# Nanobody substitutions at the surface of heat shock cognate 70

The target is heat shock cognate 70.

Target sequence: MVSEAEKYKNEDEAQKQRIGAKNALESYAYNMKSTMEDDKMKNKVSEDARKTVIDKCAEAVDWLDKNQTAEKDEFEYQHKKLEKVCQPIITKLYQAGGTPEGGMPSGMPGGGMPVGFAGTT

Starting nanobody, numbered sequentially like the target: EVQLVESGGGLVQPGGSLRLSCAASGFLFHLYSMSWVRQAPGKGLEWVSYINHNGGTTNYADSVKGRFTISRDNSKNTLYLQMNSLRAEDTASYYCARDRYSRGEFDVWGQGTLVTVSS

A model of the two together, with the target as the first chain:
Amino acid sequence: MVSEAEKYKNEDEAQKQRIGAKNALESYAYNMKSTMEDDKMKNKVSEDARKTVIDKCAEAVDWLDKNQTAEKDEFEYQHKKLEKVCQPIITKLYQAGGTPEGGMPSGMPGGGMPVGFAGTT
Amino acid sequence: EVQLVESGGGLVQPGGSLRLSCAASGFLFHLYSMSWVRQAPGKGLEWVSYINHNGGTTNYADSVKGRFTISRDNSKNTLYLQMNSLRAEDTASYYCARDRYSRGEFDVWGQGTLVTVSS
């Protein structure tokens, strides 16, 4: 029989997994968006592909904002949905460039930013 | 309800400093990039500064670069604009705005806070 203490521990573990799935979707969305906003990607990915990824990541972020109480499986579904759009574009980029996937931060220094509206509005 | 509320505007002499705040509510602030936009009396909108969701990337209009600093505190749901070395041409209503696509398509705006730089 599961003790009361063990029952609370199992509920806590389920909540940790839910939050983990939420954070994984959030991190994936930001990583993909940042990768496509990087100036170095301008010549490696078509404008249409970059816009598609950025827009889908923004949609995932909006979904996260509106669905803060979603269950683990809902977060995982959204994550897989976003991957389905983003992964073919990323795979093509890495096949063409030979750059290691996923572990590379898009850690551009702030200079010469193409994202945002430095000097435009 | 999604809401942005600016504060910290006022009357200041040339060369002075002000710090603007923007309190965000009704959405997960840490998910979104933000900008400051200003409008001088009788003029159009002018973008001032941008900050990404975690503060790792910032950008400034040339007219304010070196004088203004954008920052955010995601634990307090607050965006800031530190304005130093203020000039008469900085006189404007200052708005914080949510930049959903990081390309100046602002979907949520505050009511604005007036900054007047005058002798």
């Amino acid at each position: 029989m599961v003790s009361e203490a063990e029952k609370y521990k199992n509920e806590d573990e389920a909540q940790k997994q839910r939050i983990g799935a939420k954070n994984a979707l959030e991190s994936y969305a930001y990583n993909m968006k940042s990768t496509m906003e990087d100036d170095k990607m301008k010549n490696k990915v078509s404008e249409d592909a970059r816009k598609t990824v950025i827009d889908k990541c923004a949609e995932a972020v909006d979904w996260l904002d509106k669905n803060q109480t979603a269950e683990k499986d809902e977060f995982e579904y959204q994550h897989k949905k976003l991957e389905k759009v983003c992964q073919p574009i990323i795979t093509k980029l890495y096949q063409a460039g030979g750059t290691p996937e996923g572990g590379m931060p898009s850690g551009m220094p702030g200079g010469g930013m193409p994202v945002g509206f430095a000097g435009t509005t | 309800e999604v809401q942005l509320v600016e504060s910290g505007g006022g009357l200041v002499q040339p060369g002075g400093s002000l710090r603007l705040s923007c309190a965000a509510s009704g959405f997960l602030f840490h998910l979104y990039s933000m900008s400051w936009v200003r409008q001088a009396p009788g003029k159009g909108l002018e973008w001032v500064s941008y900050i990404n969701h975690n503060g790792g990337t910032t950008n400034y209009a040339d007219s304010v670069k070196g004088r203004f600093t954008i920052s955010r505190d995601n634990s307090k749901n607050t965006l800031y604009l530190q304005m130093n070395s203020l000039r008469a041409e900085d006189t404007a209503s200052y708005y914080c705005a949510r930049d959903r696509y990081s390309r100046g398509e602002f979907d949520v705006w505050g009511q604005g806070t007036l900054v007047t730089v005058s002798s």

All structures and binding effects here come from computation, not from measurement.

## CDR2 and CDR3 near the target's Tyr30 and Asp55

The first substitution, H53S, replaces a CDR2 histidine whose contacts are unknown, since the starting nanobody cannot be placed reliably on the target. The H53S variant is predicted to bind more avidly than the starting design. Ser53 packs against the target's Tyr30, and the smaller side chain may help the loop settle beside that ring. This variant becomes the reference, the design that later substitutions build on and are compared with.

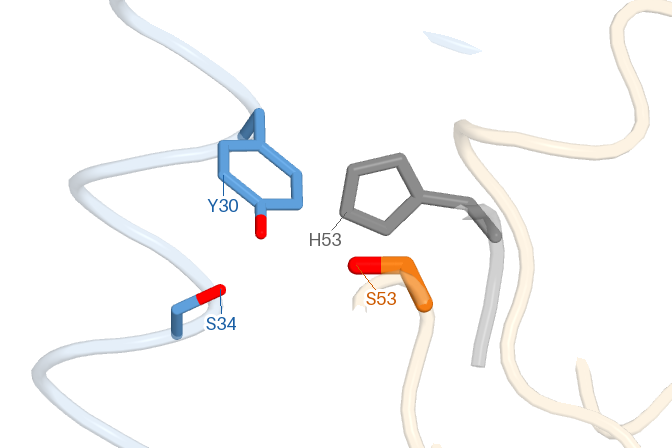
H53S near the target's Tyr30 and Ser34, with the old side chain gray, the new one orange and target residues blue. Each close-up shows one of several predicted models, with close polar atoms joined by dashes; the text counts only contacts that most of the models share.

R103Y replaces a CDR3 arginine that forms a salt bridge with the target's Asp55 and packs against its Lys51, despite their like charges. The variant's predicted grip is far looser than before. No dependable binding mode emerges. Tyrosine removes the repulsion but also the salt bridge, which is probably worth more.

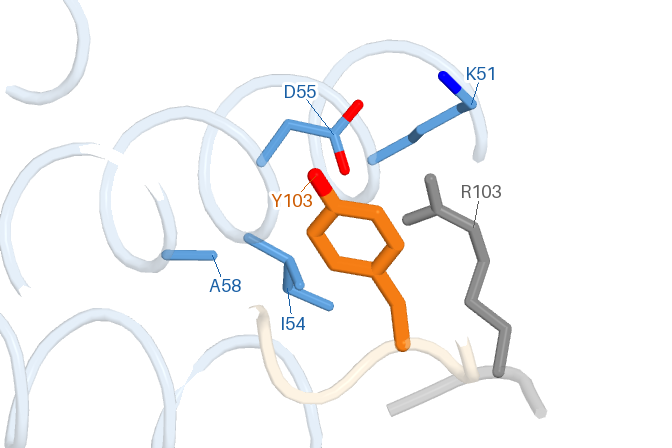
R103Y laid onto the reference pose, with the target's Lys51, Ile54, Asp55 and Ala58.

Y50K and N54D come together. The binder's Tyr50 only grazes the target's Glu37, while Asn54 in CDR2 packs on and hydrogen-bonds to the target's Tyr30. In the model, this form performs far worse than the reference and has no well-defined position. Aspartate keeps asparagine's shape but loses its hydrogen-bond donor, which may matter, although the new lysine could equally be responsible.

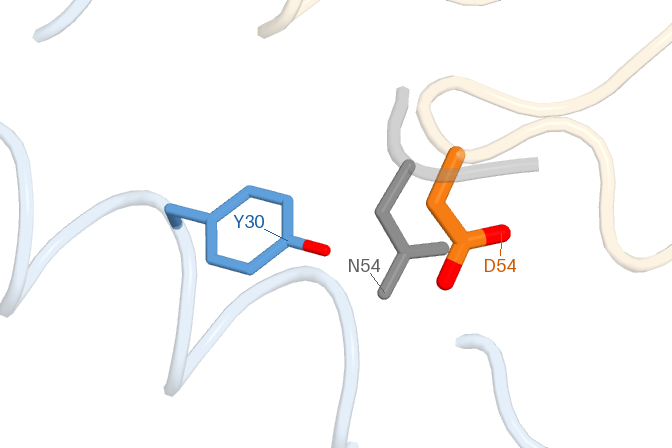
N54D beside the target's Tyr30.

Consider N54F with R103D, which replaces both the asparagine on the target's Tyr30 and the arginine paired with its Asp55. Predicted binding worsens, and the docking is uncertain. Phenylalanine cannot make the side-chain hydrogen bond, and aspartate would be expected to repel Asp55. The contacts do not explain why the drop is smaller than with R103Y alone.

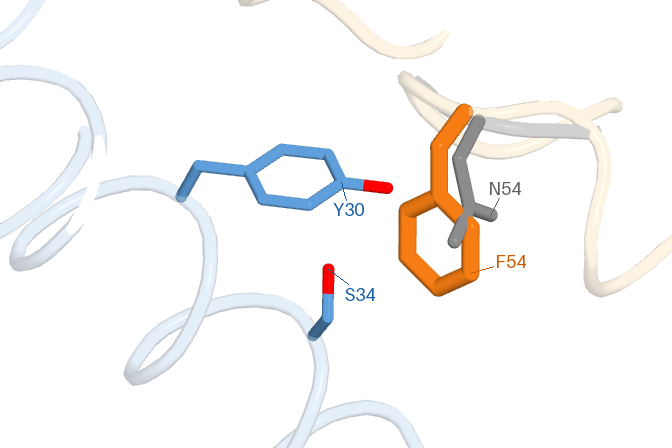
N54F laid onto the reference pose, with the target's Tyr30 and Ser34.

## CDR1 and CDR3 along the target's helices

The next variant combines F27W, R100T and Y101S. Phe27 in CDR1 brushes the target's Asp65. In CDR3, Arg100 packs and forms a salt bridge with the target's Asp62 and shares a backbone hydrogen bond with its Lys33, while Tyr101 rests on its Asp55 and Ala58. The result is likely a far poorer binder than the reference, with no reliable placement. Shortening both CDR3 side chains plausibly costs a charge pair and packing, but the three effects cannot be separated.

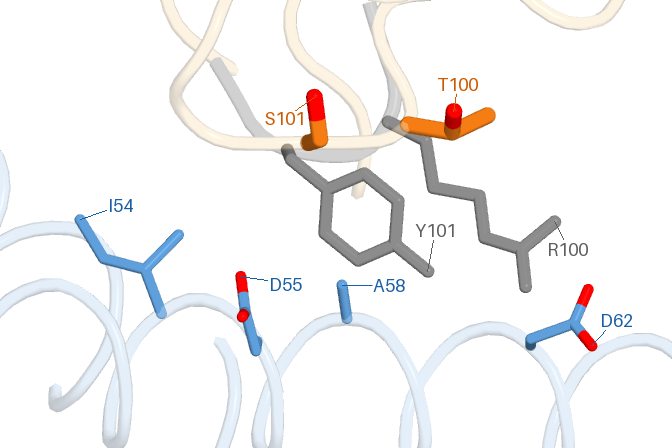
R100T and Y101S laid onto the reference pose, with the target's Ile54, Asp55, Ala58 and Asp62.

R100W alone changes the arginine paired with the target's Asp62. This variant is predicted to bind much more loosely, and its position is unresolved. Tryptophan is large but neutral, so the loss suggests that bulk cannot stand in for positive charge here.

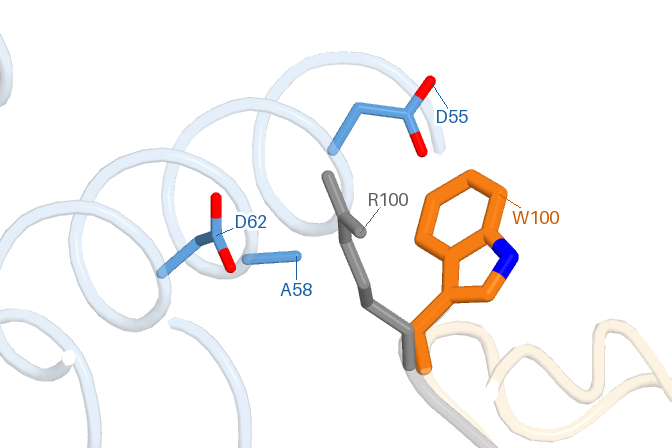
R100W laid onto the reference pose, with the target's Asp55, Ala58 and Asp62.

L28P comes with N54S. Leu28 in CDR1 packs against the target's Leu64, Asp65 and Gln68 and makes a backbone hydrogen bond to Asp65, while Asn54 contacts the target's Tyr30. The variant is likely to bind far less avidly than the reference, and no convincing complex forms. Proline lacks a backbone NH and restricts the loop, and serine may be too short to replace asparagine. Either could account for the loss.

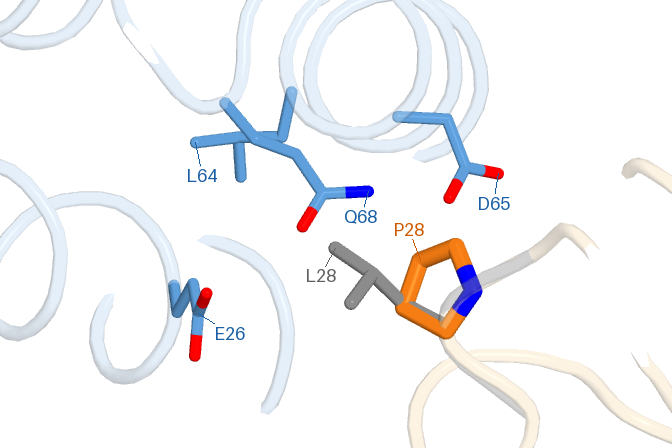
L28P laid onto the reference pose, with the target's Glu26, Leu64, Asp65 and Gln68.

L28T and Y32F alter the same leucine and a CDR1 tyrosine that packs on the target's Val61 and Asp65 and hydrogen-bonds to the latter. The computed grip is much looser than before, with no settled orientation. Phenylalanine lacks the hydroxyl that probably serves Asp65, though threonine's smaller packing surface may also contribute.

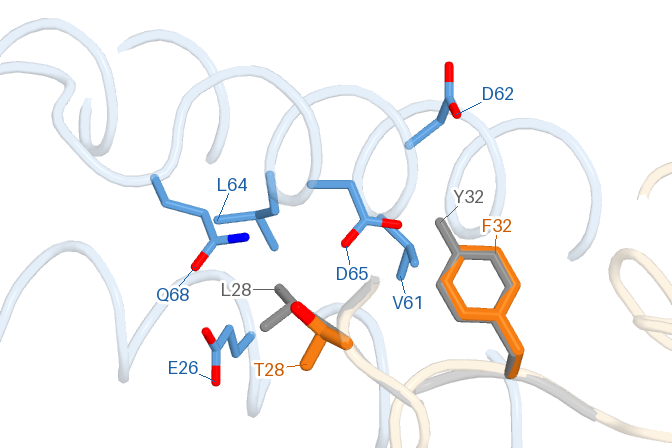
L28T and Y32F laid onto the reference pose, with the target's Glu26, Val61, Asp62, Leu64, Asp65 and Gln68.

R98H, Y101F and R103N all fall in CDR3. Arg98 lightly touches the target's Asp65, Tyr101 covers its Asp55 and Ala58, and Arg103 pairs with Asp55. This form is predicted to perform far worse than the reference and cannot be docked with confidence. Removing two arginines from a loop facing acidic residues is a plausible cause, but no single substitution is isolated.

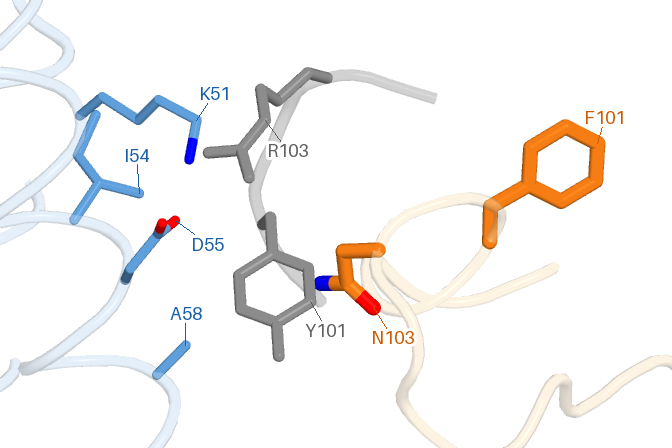
Y101F and R103N laid onto the reference pose, with the target's Lys51, Ile54, Asp55 and Ala58.

Now take Y32M, which exchanges the tyrosine lying against the target's Val61 and Asp65. It greatly weakens predicted binding and leaves the binding mode uncertain. Methionine could still pack on valine but, like phenylalanine, offers a carboxylate no hydrogen-bond donor. This suggests that position 32 needs a polar group for Asp65.

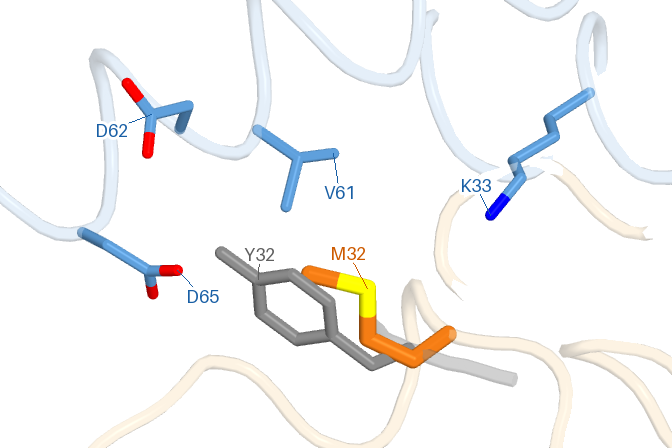
Y32M near the target's Lys33, Val61, Asp62 and Asp65.

L31T and S102L change a CDR1 leucine packed on the target's Glu26 and Val61, and a CDR3 serine that touches and hydrogen-bonds to its Glu37. The pair likely makes a much poorer binder, and no trustworthy pose is found. A nonpolar contact becomes smaller and more polar while a polar one becomes greasy, and either mismatch could do the damage.

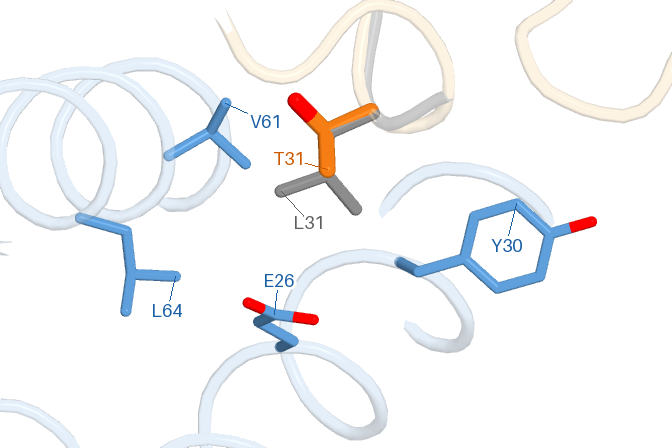
L31T laid onto the reference pose, with the target's Glu26, Tyr30, Val61 and Leu64.

## CDR1 and CDR2 across the helical face

The reference still carries only H53S. Y32R replaces the tyrosine on the target's Val61 and Asp65, and T57R replaces a CDR2 threonine with no steady contact. This variant is predicted to bind far more tightly. The binder shifts, and Arg32 keeps the Val61 packing while forming salt bridges to both Asp62 and Asp65. Arg57 pairs with the target's Asp39, and the binder's Ser33 gains a hydrogen bond to the target's Lys33. Matching acidic residues with positive charge probably explains the gain, though the credit cannot be divided. Both substitutions join the reference.

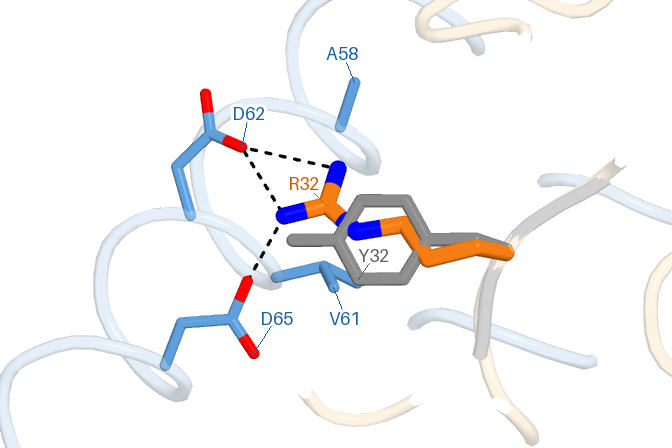
Y32R with the old binder laid onto the new pose, beside the target's Ala58, Val61, Asp62 and Asp65.

L28S shortens the leucine that packs on the target's Leu64, Asp65 and Gln68. The variant is expected to bind less avidly than the new reference. In a shifted pose, Ser28 retains the backbone hydrogen bond to Asp65 and adds another through its side chain. Here that apparently does not repay the lost packing.

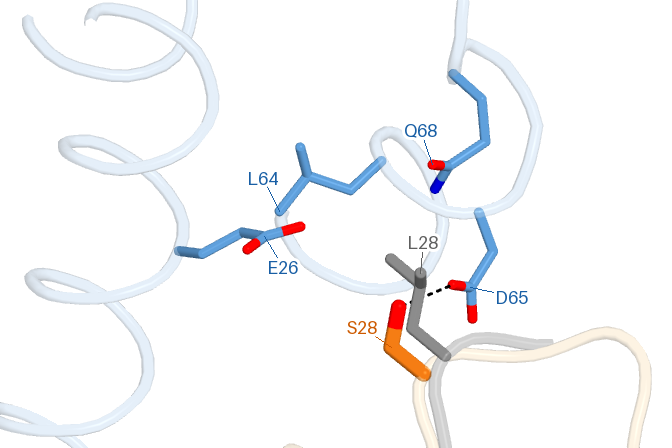
L28S near the target's Glu26, Leu64, Asp65 and Gln68.

L28S next comes with H30Y, which replaces a CDR1 histidine in only slight contact with the target's Glu26. The modelled grip is looser than that of the reference. The pose shifts, Ser28 makes the same two bonds to Asp65, and the binder's Tyr30 packs on and hydrogen-bonds to Glu26. These additions seem insufficient to offset losing the leucine.

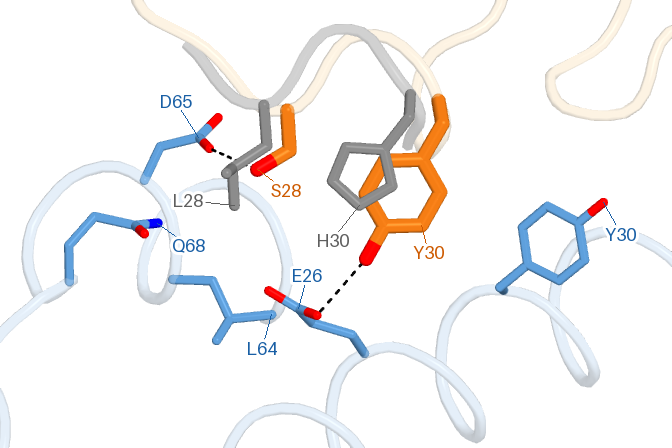
L28S and H30Y near the target's Glu26, Tyr30, Leu64, Asp65 and Gln68.

L28S and H30Y are then joined by S53H, which restores the original histidine in place of the serine resting on the target's Tyr30. This form is predicted to perform far better than the reference. With the binder shifted, His53 packs against the target's Tyr30, Lys33 and Ser34, and hydrogen-bonds to Ser34 and the backbone of Tyr30. Ser28 keeps both bonds to Asp65. The binder's Tyr30 still bonds to Glu26 but now packs on the target's Tyr30, as does Leu31. In CDR2, Asn52 gains a hydrogen bond to the target's Glu37, and Asn54 trades its bond to the target's Tyr30 for one to Ser34.

Only S53H separates this variant from the previous one, so histidine makes the difference in this background. Serine was preferred in the starting design, which suggests that the larger ring helps only when other residues position the loop suitably. All three substitutions are carried forward.

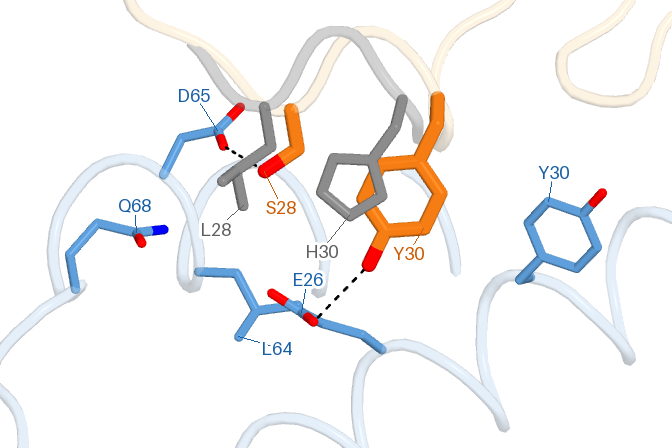
L28S and H30Y near the target's Glu26, Tyr30, Leu64, Asp65 and Gln68.

Consider R32N, which replaces the arginine that packs on the target's Val61 and bridges its Asp62 and Asp65. Predicted binding worsens sharply. The nanobody adopts a different pose, in which Asn32 merely skims the target's Glu37. Asparagine can donate hydrogen bonds, but it probably lacks the reach and charge to hold this acidic pair.

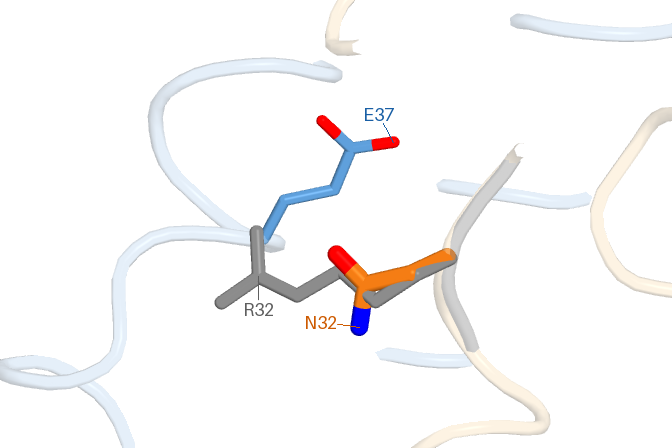
R32N with the old binder laid onto the new pose, beside the target's Glu37.

## The interface as a whole

The best design carries L28S, H30Y, Y32R and T57R, with His53 as in the original. It has a confidently modelled interface and is predicted to bind far better than the starting nanobody.

Final sequence: EVQLVESGGGLVQPGGSLRLSCAASGFSFYLRSMSWVRQAPGKGLEWVSYINHNGGRTNYADSVKGRFTISRDNSKNTLYLQMNSLRAEDTASYYCARDRYSRGEFDVWGQGTLVTVSS

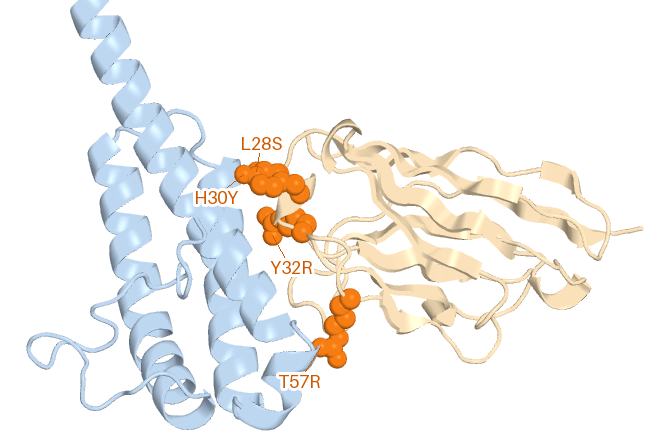
The final complex, with the target pale blue, the binder pale orange and side chains that differ from the start as orange spheres.

The predictions favor long, positive side chains facing the target's acidic residues: Arg32 at Asp62 and Asp65, Arg100 at Asp62, Arg103 at Asp55 and, with less direct evidence, Arg57 at Asp39. The last two are tolerated despite lying near the target's Lys51 and Arg50, respectively.

Around the target's Tyr30, the predictions favor close packing from the binder's Tyr30, Leu31, His53 and Asn54, while Tyr101 covers the target's Ala58. Hydrogen-bond donors complete the fit: Ser28 for the target's Asp65, Tyr30 for Glu26, His53 and Asn54 for Ser34, and Asn52 and Ser102 for Glu37.

The predictions argue against removing the charge at binder positions 100 and 103, and against a short or nonpolar residue at 32. They also caution against adopting Ser28 or His53 in isolation, since these are favored only in combination with the other changes.